Q: What are the target and the starting binder?

A: The target is the toxin YafO from Salmonella enterica: MEYSVSITPEFSAIFEYQYFARALSEMLNDIADSGYIGKLSRFERNSQAVASQVYKYHIRLPDVDSPWTTNSEIYRRTSDAFLVVTTHCFYAEYAQVLYILSPPAHAKVDSILPGFIDKAEAFHSLNKSALKKLQHW

The starting design is a minibinder of 74 residues: MDERLRENLALMIEVADALEEGEPENAEEGIRIIRDFVPELKRAAAGATTPSERIKLEIMIKFFEGFLEDVEAQ

Predicted complex (target, then binder):
């Protein structure tokens, strides 16, 4: 399966978002491991986020962090910065970057989570032809 | 979500995909099949026992209603 990664419209012109969308695309397609994307987890204590398929990857930030080594196991790559992502509810090969949350991400996330859910629901409403028209990284 | 509904959802997505690819000999039947399915989803959402299940079904309803609106506007 070939994965396609887009960025939510609000942030699509921002370089940091473009960097991570491409890094995620390359990781999902087994092309490259940038070393800046780590552990995938759900927002388990928020049922709406889980139902809307909003996920987070732990990330390191290229401006200020060294990358994880490429031989480290991804599930051990934890941090206090998040790449917030959704996958389409029907077309699982389509993913979208919704937000980049800088430290302290664990402390900040609950207050802004409703906004991620809104963006995810907008993404889920797109049909296949609309998904194909998005810019993919 | 019960297994029959999950199987019907997969079928409805296949029908929607075929309509987008422009297979006109069955277009009216495909649209009718999807239209008749939406009330089934609404009944399932109304009967959902958890908030998570209801929310998932509501997302699916919005998808198919939006799809029908787009197809019928053309």
């Amino acid at each position: 399966m070939e994965y396609s990664v887009s960025i939510t419209p609000e942030f699509s012109a921002i370089f940091e978002y473009q960097y991570f969308a491409r890094a995620l695309s390359e990781m999902l397609n087994d092309i490259a491991d940038s070393g800046y994307i780590g552990k995938l987890s759900r927002f388990e204590r928020n049922s709406q986020a889980v139902a809307s398929q909003v996920y987070k990857y732990h990330i390191r930030l290229p401006d200020v962090d060294s990358p994880w080594t490429t031989n480290s196991e991804i599930y051990r790559r934890t941090s206090d910065a998040f790449l917030v992502v959704t996958t389409h509810c029907f077309y699982a090969e389509y993913a979208q970057v919704l937000y980049i949350l800088s430290p302290p991400a664990h402390a900040k996330v609950d207050s802004i989570l409703p906004g991620f859910i809104d963006k995810a629901e907008a993404f889920h409403s797109l049909n296949k032809s609309a998904l194909k028209k998005l810019q993919h990284w | 979500m019960d297994e029959r509904l999950r199987e019907n959802l997969a079928l409805m997505i296949e029908v929607a995909d075929a309509l987008e690819e422009g297979e006109p000999e069955n277009a009216e039947e495909g649209i009718r099949i999807i239209r008749d399915f939406v009330p089934e989803l609404k009944r399932a959402a109304a009967g959902a026992t958890t908030p998570s299940e209801r929310i998932k079904l509501e997302i699916m309803i919005k998808f198919f209603e939006g799809f029908l609106e787009d197809v019928e506007a053309q």

Q: Where do they meet?

A: The target offers a loop carrying His88, Cys89, Phe90 and Tyr91, a helical patch around Gln48, Ala51 and Ser52, and a stretch from His124 to Ser129. The binder's first helix faces the aromatic loop and the end of that stretch, while its third helix reaches all three regions. The structures are models, and every effect on binding is an estimate that no experiment has tested.

Each variant is compared with the template, the best design so far, which begins as the starting design. Mutations are always in the binder.

Q: What does glutamate 20 to proline do?

A: It is predicted to impair binding. In the first helix, Glu20 hydrogen-bonds to the target's Asn127 and to the backbone of Lys128 and Ser129. The variant has no reliable placement on the target. Proline lacks the backbone NH that a helix needs, so it may distort the binder locally.

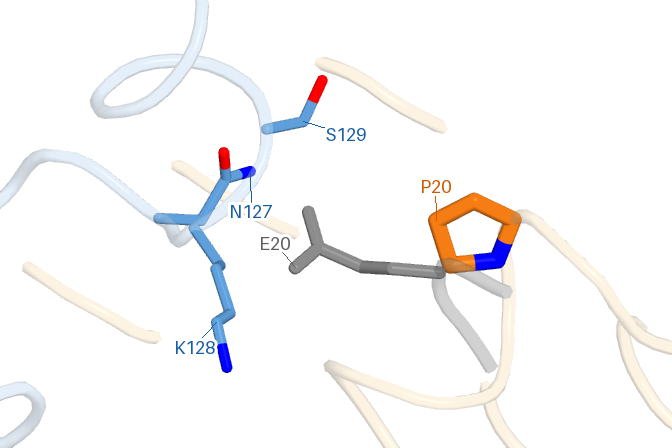
Glutamate 20 to proline beside the target's Asn127, Lys128 and Ser129, with the old side chain gray, the new one orange and target residues blue. Each close-up shows one of several predicted models, with close polar atoms joined by dashes; the discussion ignores those that don't recur across predictions.

Q: And glutamate 20 to leucine with isoleucine 59 to asparagine?

A: The modelled interaction gets much weaker. Ile59, in the third helix, rests against the target's Ser52 and His124, and asparagine puts a polar amide in place of that hydrocarbon. Leucine removes the carboxylate at position 20. The pose is uncertain, and this pair cannot separate the two effects.

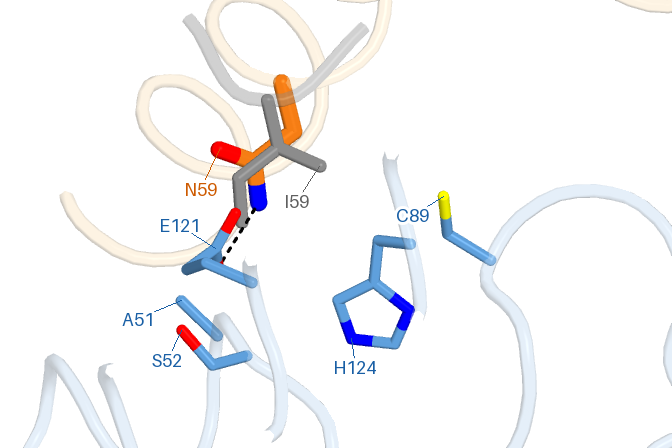
Isoleucine 59 to asparagine near the target's Ser52, Cys89 and His124.

Q: What about leucine 9 to phenylalanine with glutamate 20 to phenylalanine?

A: The predicted effect is negative. Leu9, in the first helix, only grazes the target's Phe90, while Glu20 lies by Asn127. Either new ring might be too bulky for its place, but with no dependable model of the complex, neither can be singled out.

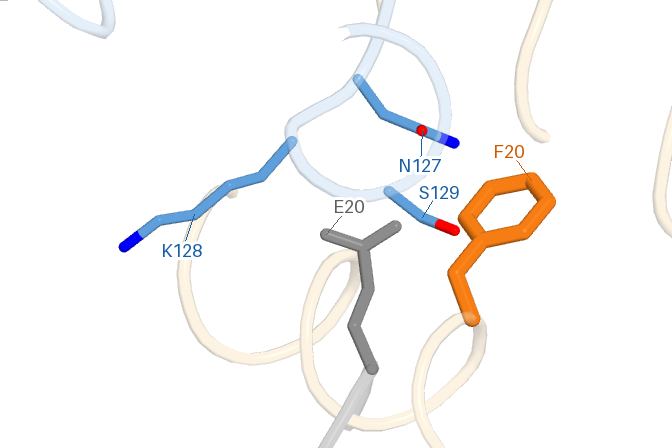
Glutamate 20 to phenylalanine beside the target's Asn127, Lys128 and Ser129.

Q: How does phenylalanine 64 to histidine fare?

A: It is predicted to impair binding severely. Phe64, in the third helix, lies against the target's Phe90, and the variant cannot be placed with confidence. Histidine keeps a ring, but a smaller, more polar one, probably a poorer partner for a nonpolar aromatic surface.

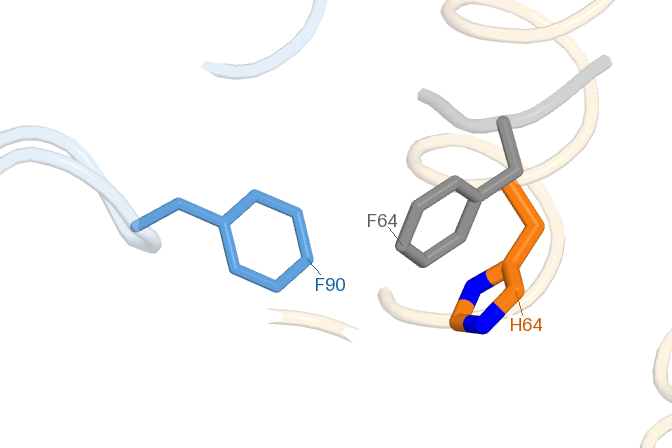
Phenylalanine 64 to histidine by the target's Phe90, with the variant laid onto the template's pose.

Q: What follows from phenylalanine 67 to leucine?

A: The modelled interaction gets weaker, and the pose becomes doubtful. Phe67, further along the third helix, just brushes the target's Asn127, which hardly explains the loss. A large ring here may help support the binder's own fold.

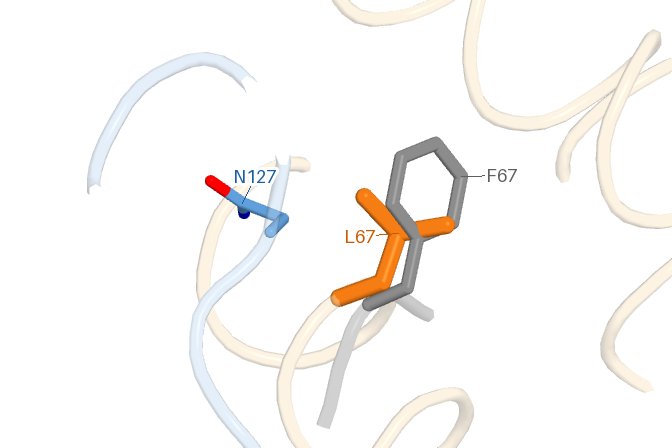
Phenylalanine 67 to leucine near the target's Asn127.

Q: And methionine 60 to leucine?

A: The predicted effect is strongly negative. Met60, in the third helix, sits against the target's Phe90, and no clear pose emerges with leucine. Both are hydrophobic, so shape may be the issue: methionine's flexible, unbranched chain can settle along a ring where the shorter, forked leucine may not.

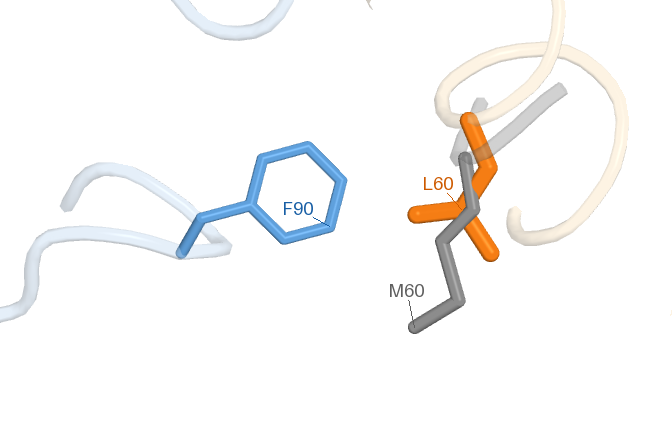
Methionine 60 to leucine next to the target's Phe90.

Q: What happens with lysine 56 to isoleucine?

A: This mutation is predicted to impair binding. Lys56, in the third helix, touches the target's Ala51, while the variant's position is unresolved. Lysine can offer its hydrocarbon stem to alanine and leave its charge in water, an arrangement that isoleucine presumably cannot copy.

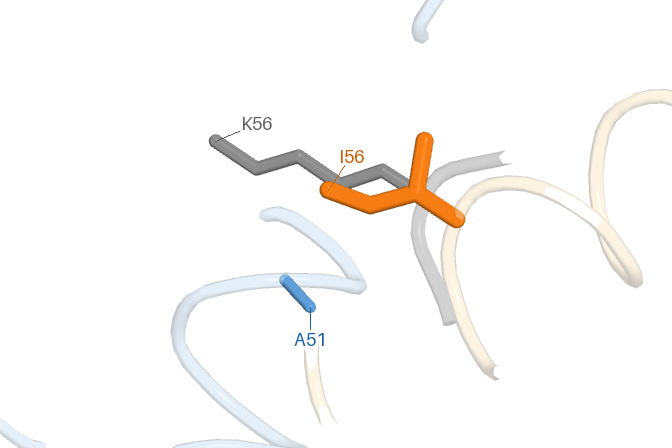
Lysine 56 to isoleucine next to the target's Ala51.

Q: What about methionine 60 to leucine with phenylalanine 63 to tyrosine?

A: The modelled interaction gets far weaker, with no trustworthy pose. The binder's Phe63 nestles among the target's His88, Phe90, Ser125, Leu126 and Asn127, where an added hydroxyl might be crowded. But leucine 60 already causes a large predicted loss alone, so tyrosine's own effect is unknown.

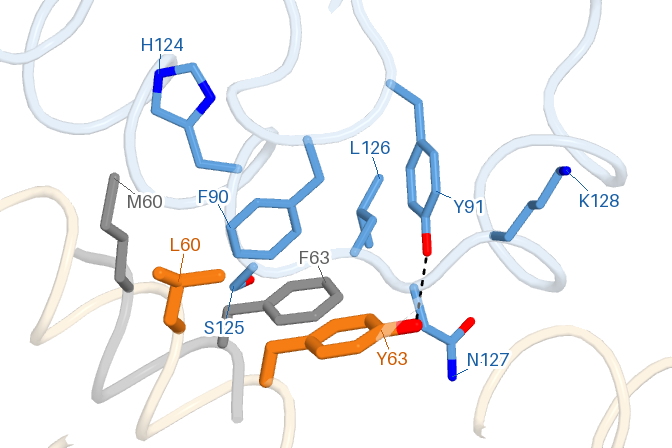
Phenylalanine 63 to tyrosine and methionine 60 to leucine, with the target's Phe90, Tyr91 and His124 through Lys128.

Q: How does isoleucine 59 to glutamine turn out?

A: The predicted effect is negative and large. Isoleucine fits against the target's Ser52 and His124, whereas the glutamine variant finds no settled position. Although those neighbors are polar, the spot seems to suit compact hydrocarbon, perhaps because an amide gives up water there without finding good hydrogen bonds.

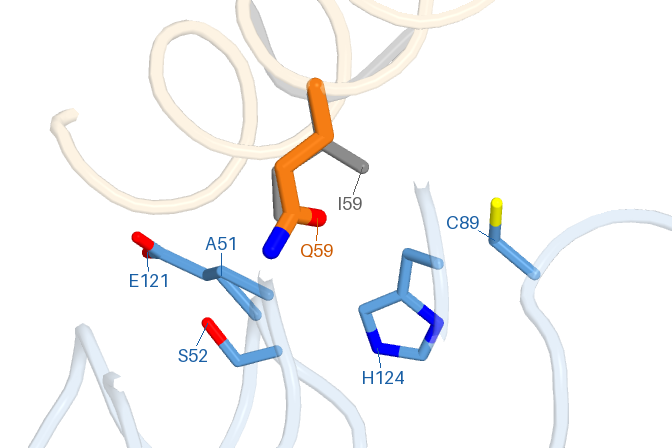
Isoleucine 59 to glutamine near the target's Ser52, Cys89 and His124, with the variant laid onto the template's pose.

Q: And phenylalanine 63 to arginine?

A: It is predicted to impair binding greatly, leaving the pose uncertain. The Phe63 ring bridges the target's aromatic loop and the stretch around Leu126. Arginine would bring a charge into that pocket with no acidic partner among the ring's contacts, which is likely costly.

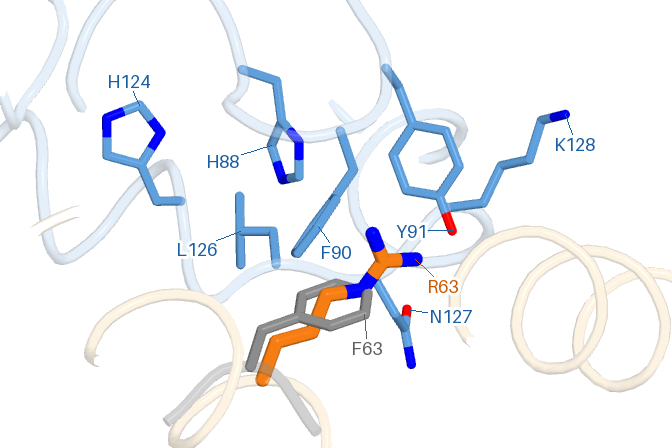
Phenylalanine 63 to arginine among the target's His88, Phe90, Leu126 and Asn127, with the variant laid onto the template's pose.

Q: What does phenylalanine 64 to methionine do?

A: The modelled interaction weakens sharply. Methionine stays nonpolar where Phe64 meets the target's Phe90, yet gives no convincing pose. Taken with histidine, this suggests that the position needs both the shape and the nonpolar character of a phenyl ring.

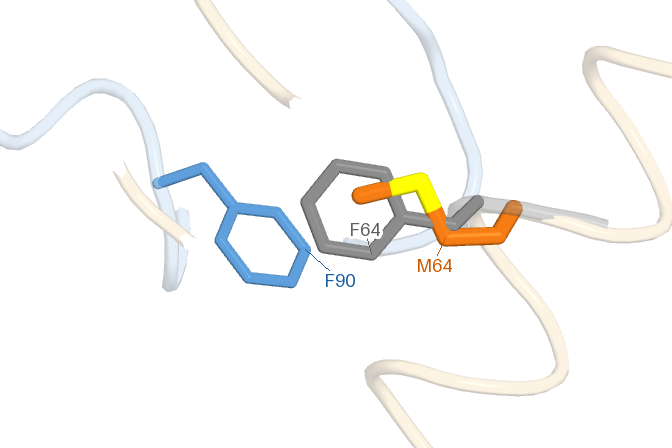
Phenylalanine 64 to methionine by the target's Phe90.

Q: What about isoleucine 59 to arginine?

A: The predicted effect is strongly negative. A long, charged chain replaces isoleucine against the target's Ser52 and His124, and its placement is unreliable. The target's Glu121 is nearby, but any attraction seems insufficient. As with glutamine, lost nonpolar packing is a plausible cause.

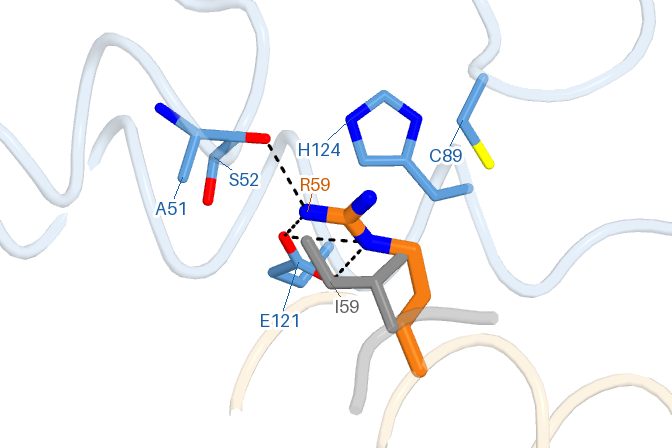
Isoleucine 59 to arginine near the target's Ser52, Glu121 and His124.

Q: And leucine 9 to glutamine with phenylalanine 67 to tryptophan?

A: Predicted binding is essentially unchanged. Gln9 meets the target's Phe90 and Trp67 meets its Asn127, both more fully than before. The binder's Ile59 gains Cys89 and Phe90 but loses Ser52, its Phe64 leaves Phe90, and its Glu20 loses the hydrogen bond to the Lys128 backbone. Gains and losses may cancel, and the starting design remains the template.

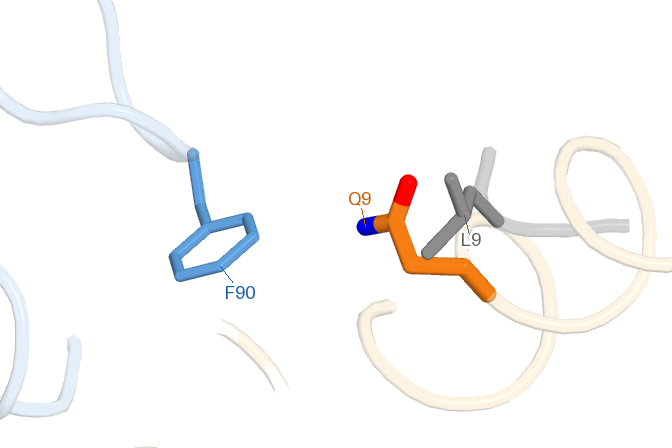
Leucine 9 to glutamine next to the target's Phe90.

Q: What comes of aspartate 70 to glutamate?

A: It is predicted to improve binding. Asp70, near the end of the third helix, scarcely reaches the target's Asn127, but Glu70 forms a hydrogen bond with it. The extra methylene probably brings the same charged group within range. This variant becomes the template.

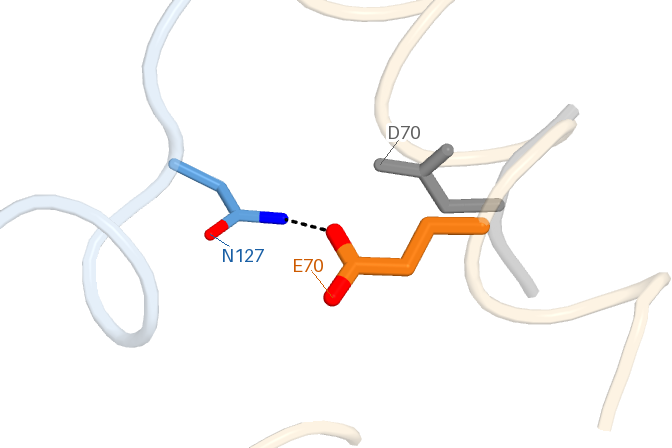
Aspartate 70 to glutamate beside the target's Asn127.

Q: How about serine 52 to tyrosine with phenylalanine 63 to alanine?

A: The modelled interaction gets much weaker, and no firm pose remains. The binder's Ser52, early in the third helix, only skims the target's Ala51, and tyrosine adds considerable bulk there. Alanine removes the ring between the target's Phe90 and Leu126. That vacancy is a likely cause, though the pair does not isolate it.

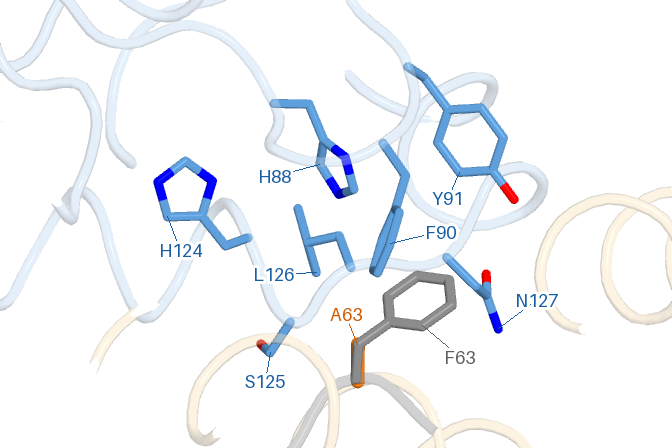
Phenylalanine 63 to alanine among the target's His88, Phe90, Leu126 and Asn127, with the variant laid onto the template's pose.

Q: What does leucine 9 to methionine do?

A: It is predicted to impair binding substantially, and the variant's placement is unclear. Leu9 makes only marginal contact with the target's Phe90, and glutamine was tolerated here alongside tryptophan 67, so the contacts do not explain this result.

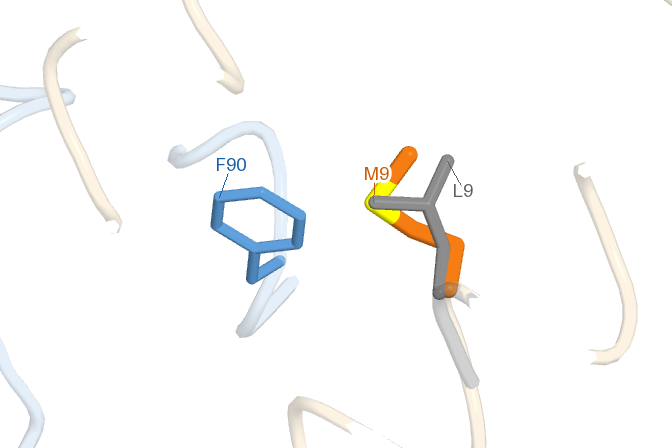
Leucine 9 to methionine next to the target's Phe90.

Q: And leucine 9 to phenylalanine with phenylalanine 64 to tyrosine?

A: The predicted effect is markedly negative. Both positions face the target's Phe90, and both side chains grow, one to a ring and the other by a hydroxyl. Crowding is possible, but the pose is unreliable and neither mutation appears alone.

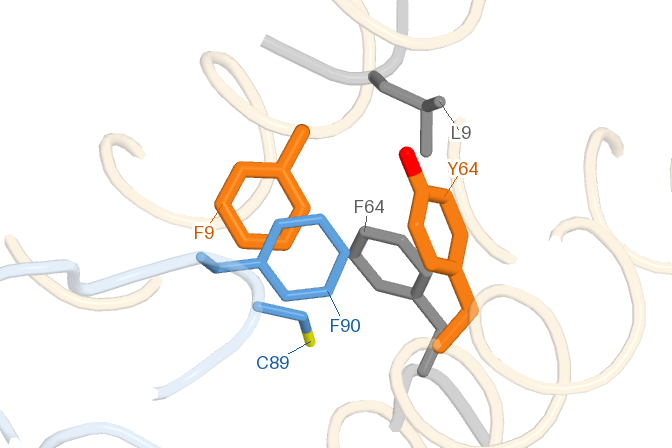
Leucine 9 to phenylalanine and phenylalanine 64 to tyrosine by the target's Cys89 and Phe90, with the variant laid onto the template's pose.

Q: What about glutamate 20 to leucine by itself?

A: The modelled interaction gets stronger. In this template, Glu20 lies against the target's Asn127 and Ser129 and hydrogen-bonds to the backbone of Lys128 and Ser129. Leu20 gives up those bonds but keeps the packing. Leucine suits a helix, unlike proline, is smaller than phenylalanine, and may spare the cost of partly burying a charge.

This points toward asparagine 59 as the trouble in the earlier pair, though that variant also lacked Glu70. Leu20 joins Glu70 in the template.

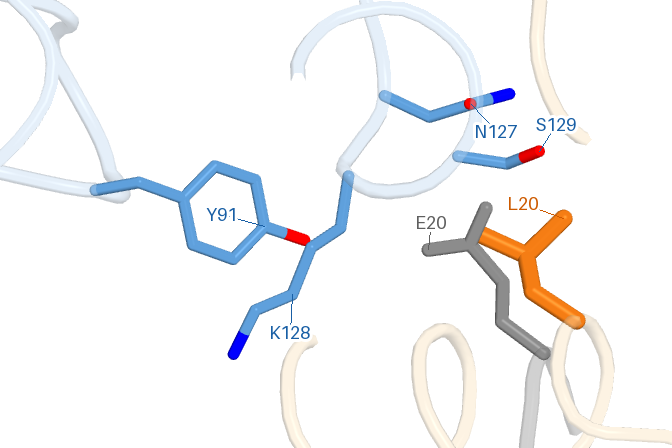
Glutamate 20 to leucine near the target's Tyr91, Asn127, Lys128 and Ser129.

Q: And isoleucine 13 to valine with serine 52 to isoleucine?

A: The predicted effect is positive. Val13, in the first helix, keeps isoleucine's contacts with the target's Phe90 and Tyr91. Where the binder's Ser52 lightly touched the target's Ser47 and Ala51, Ile52 fits against Ser47, Val50 and Ala51. The added nonpolar contact is a plausible source of the gain, but the two mutations are not separated. Both are carried forward.

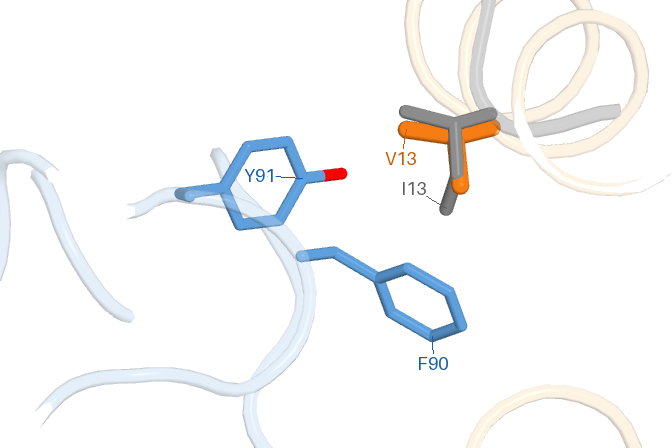
Isoleucine 13 to valine beside the target's Phe90 and Tyr91.

Q: Which design is best overall?

A: The one combining Val13, Leu20, Ile52 and Glu70. It has a confidently modelled interface and is predicted to bind far better than the starting design.

Its sequence is: MDERLRENLALMVEVADALLEGEPENAEEGIRIIRDFVPELKRAAAGATTPIERIKLEIMIKFFEGFLEEVEAQ

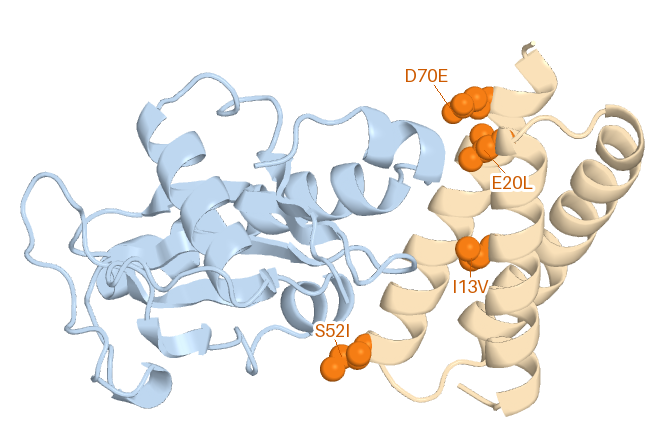
The whole final complex, with the target pale blue, the binder pale orange and the side chains that differ from the start as orange spheres.

Q: What does this target want from a binder?

A: The predictions favor a closely fitted nonpolar surface around the target's Phe90, supplied by the binder's Leu9, Val13, Met60, Phe63 and Phe64. They favor keeping phenylalanine at 63, where it reaches across to the target's Leu126, and at 64, with flexible methionine at 60 and compact isoleucine at 59.

Toward the edges, they favor leucine at binder position 20 and, at least alongside Val13, isoleucine at 52, which joins Ile55 and Lys56 around the target's Ala51. The final model's hydrogen bonds run from the binder's Asp17 to the target's Tyr91, and from Glu70 to the target's Asn127, where the longer acid is preferred.

The predictions argue against polar or charged side chains at 59, arginine at 63, histidine or methionine at 64, proline at 20 and isoleucine at 56. Even mild swaps, such as methionine at 9 or leucine at 60 or 67, are predicted to impair binding, so the models appear to reward a precise fit more than hydrophobicity alone.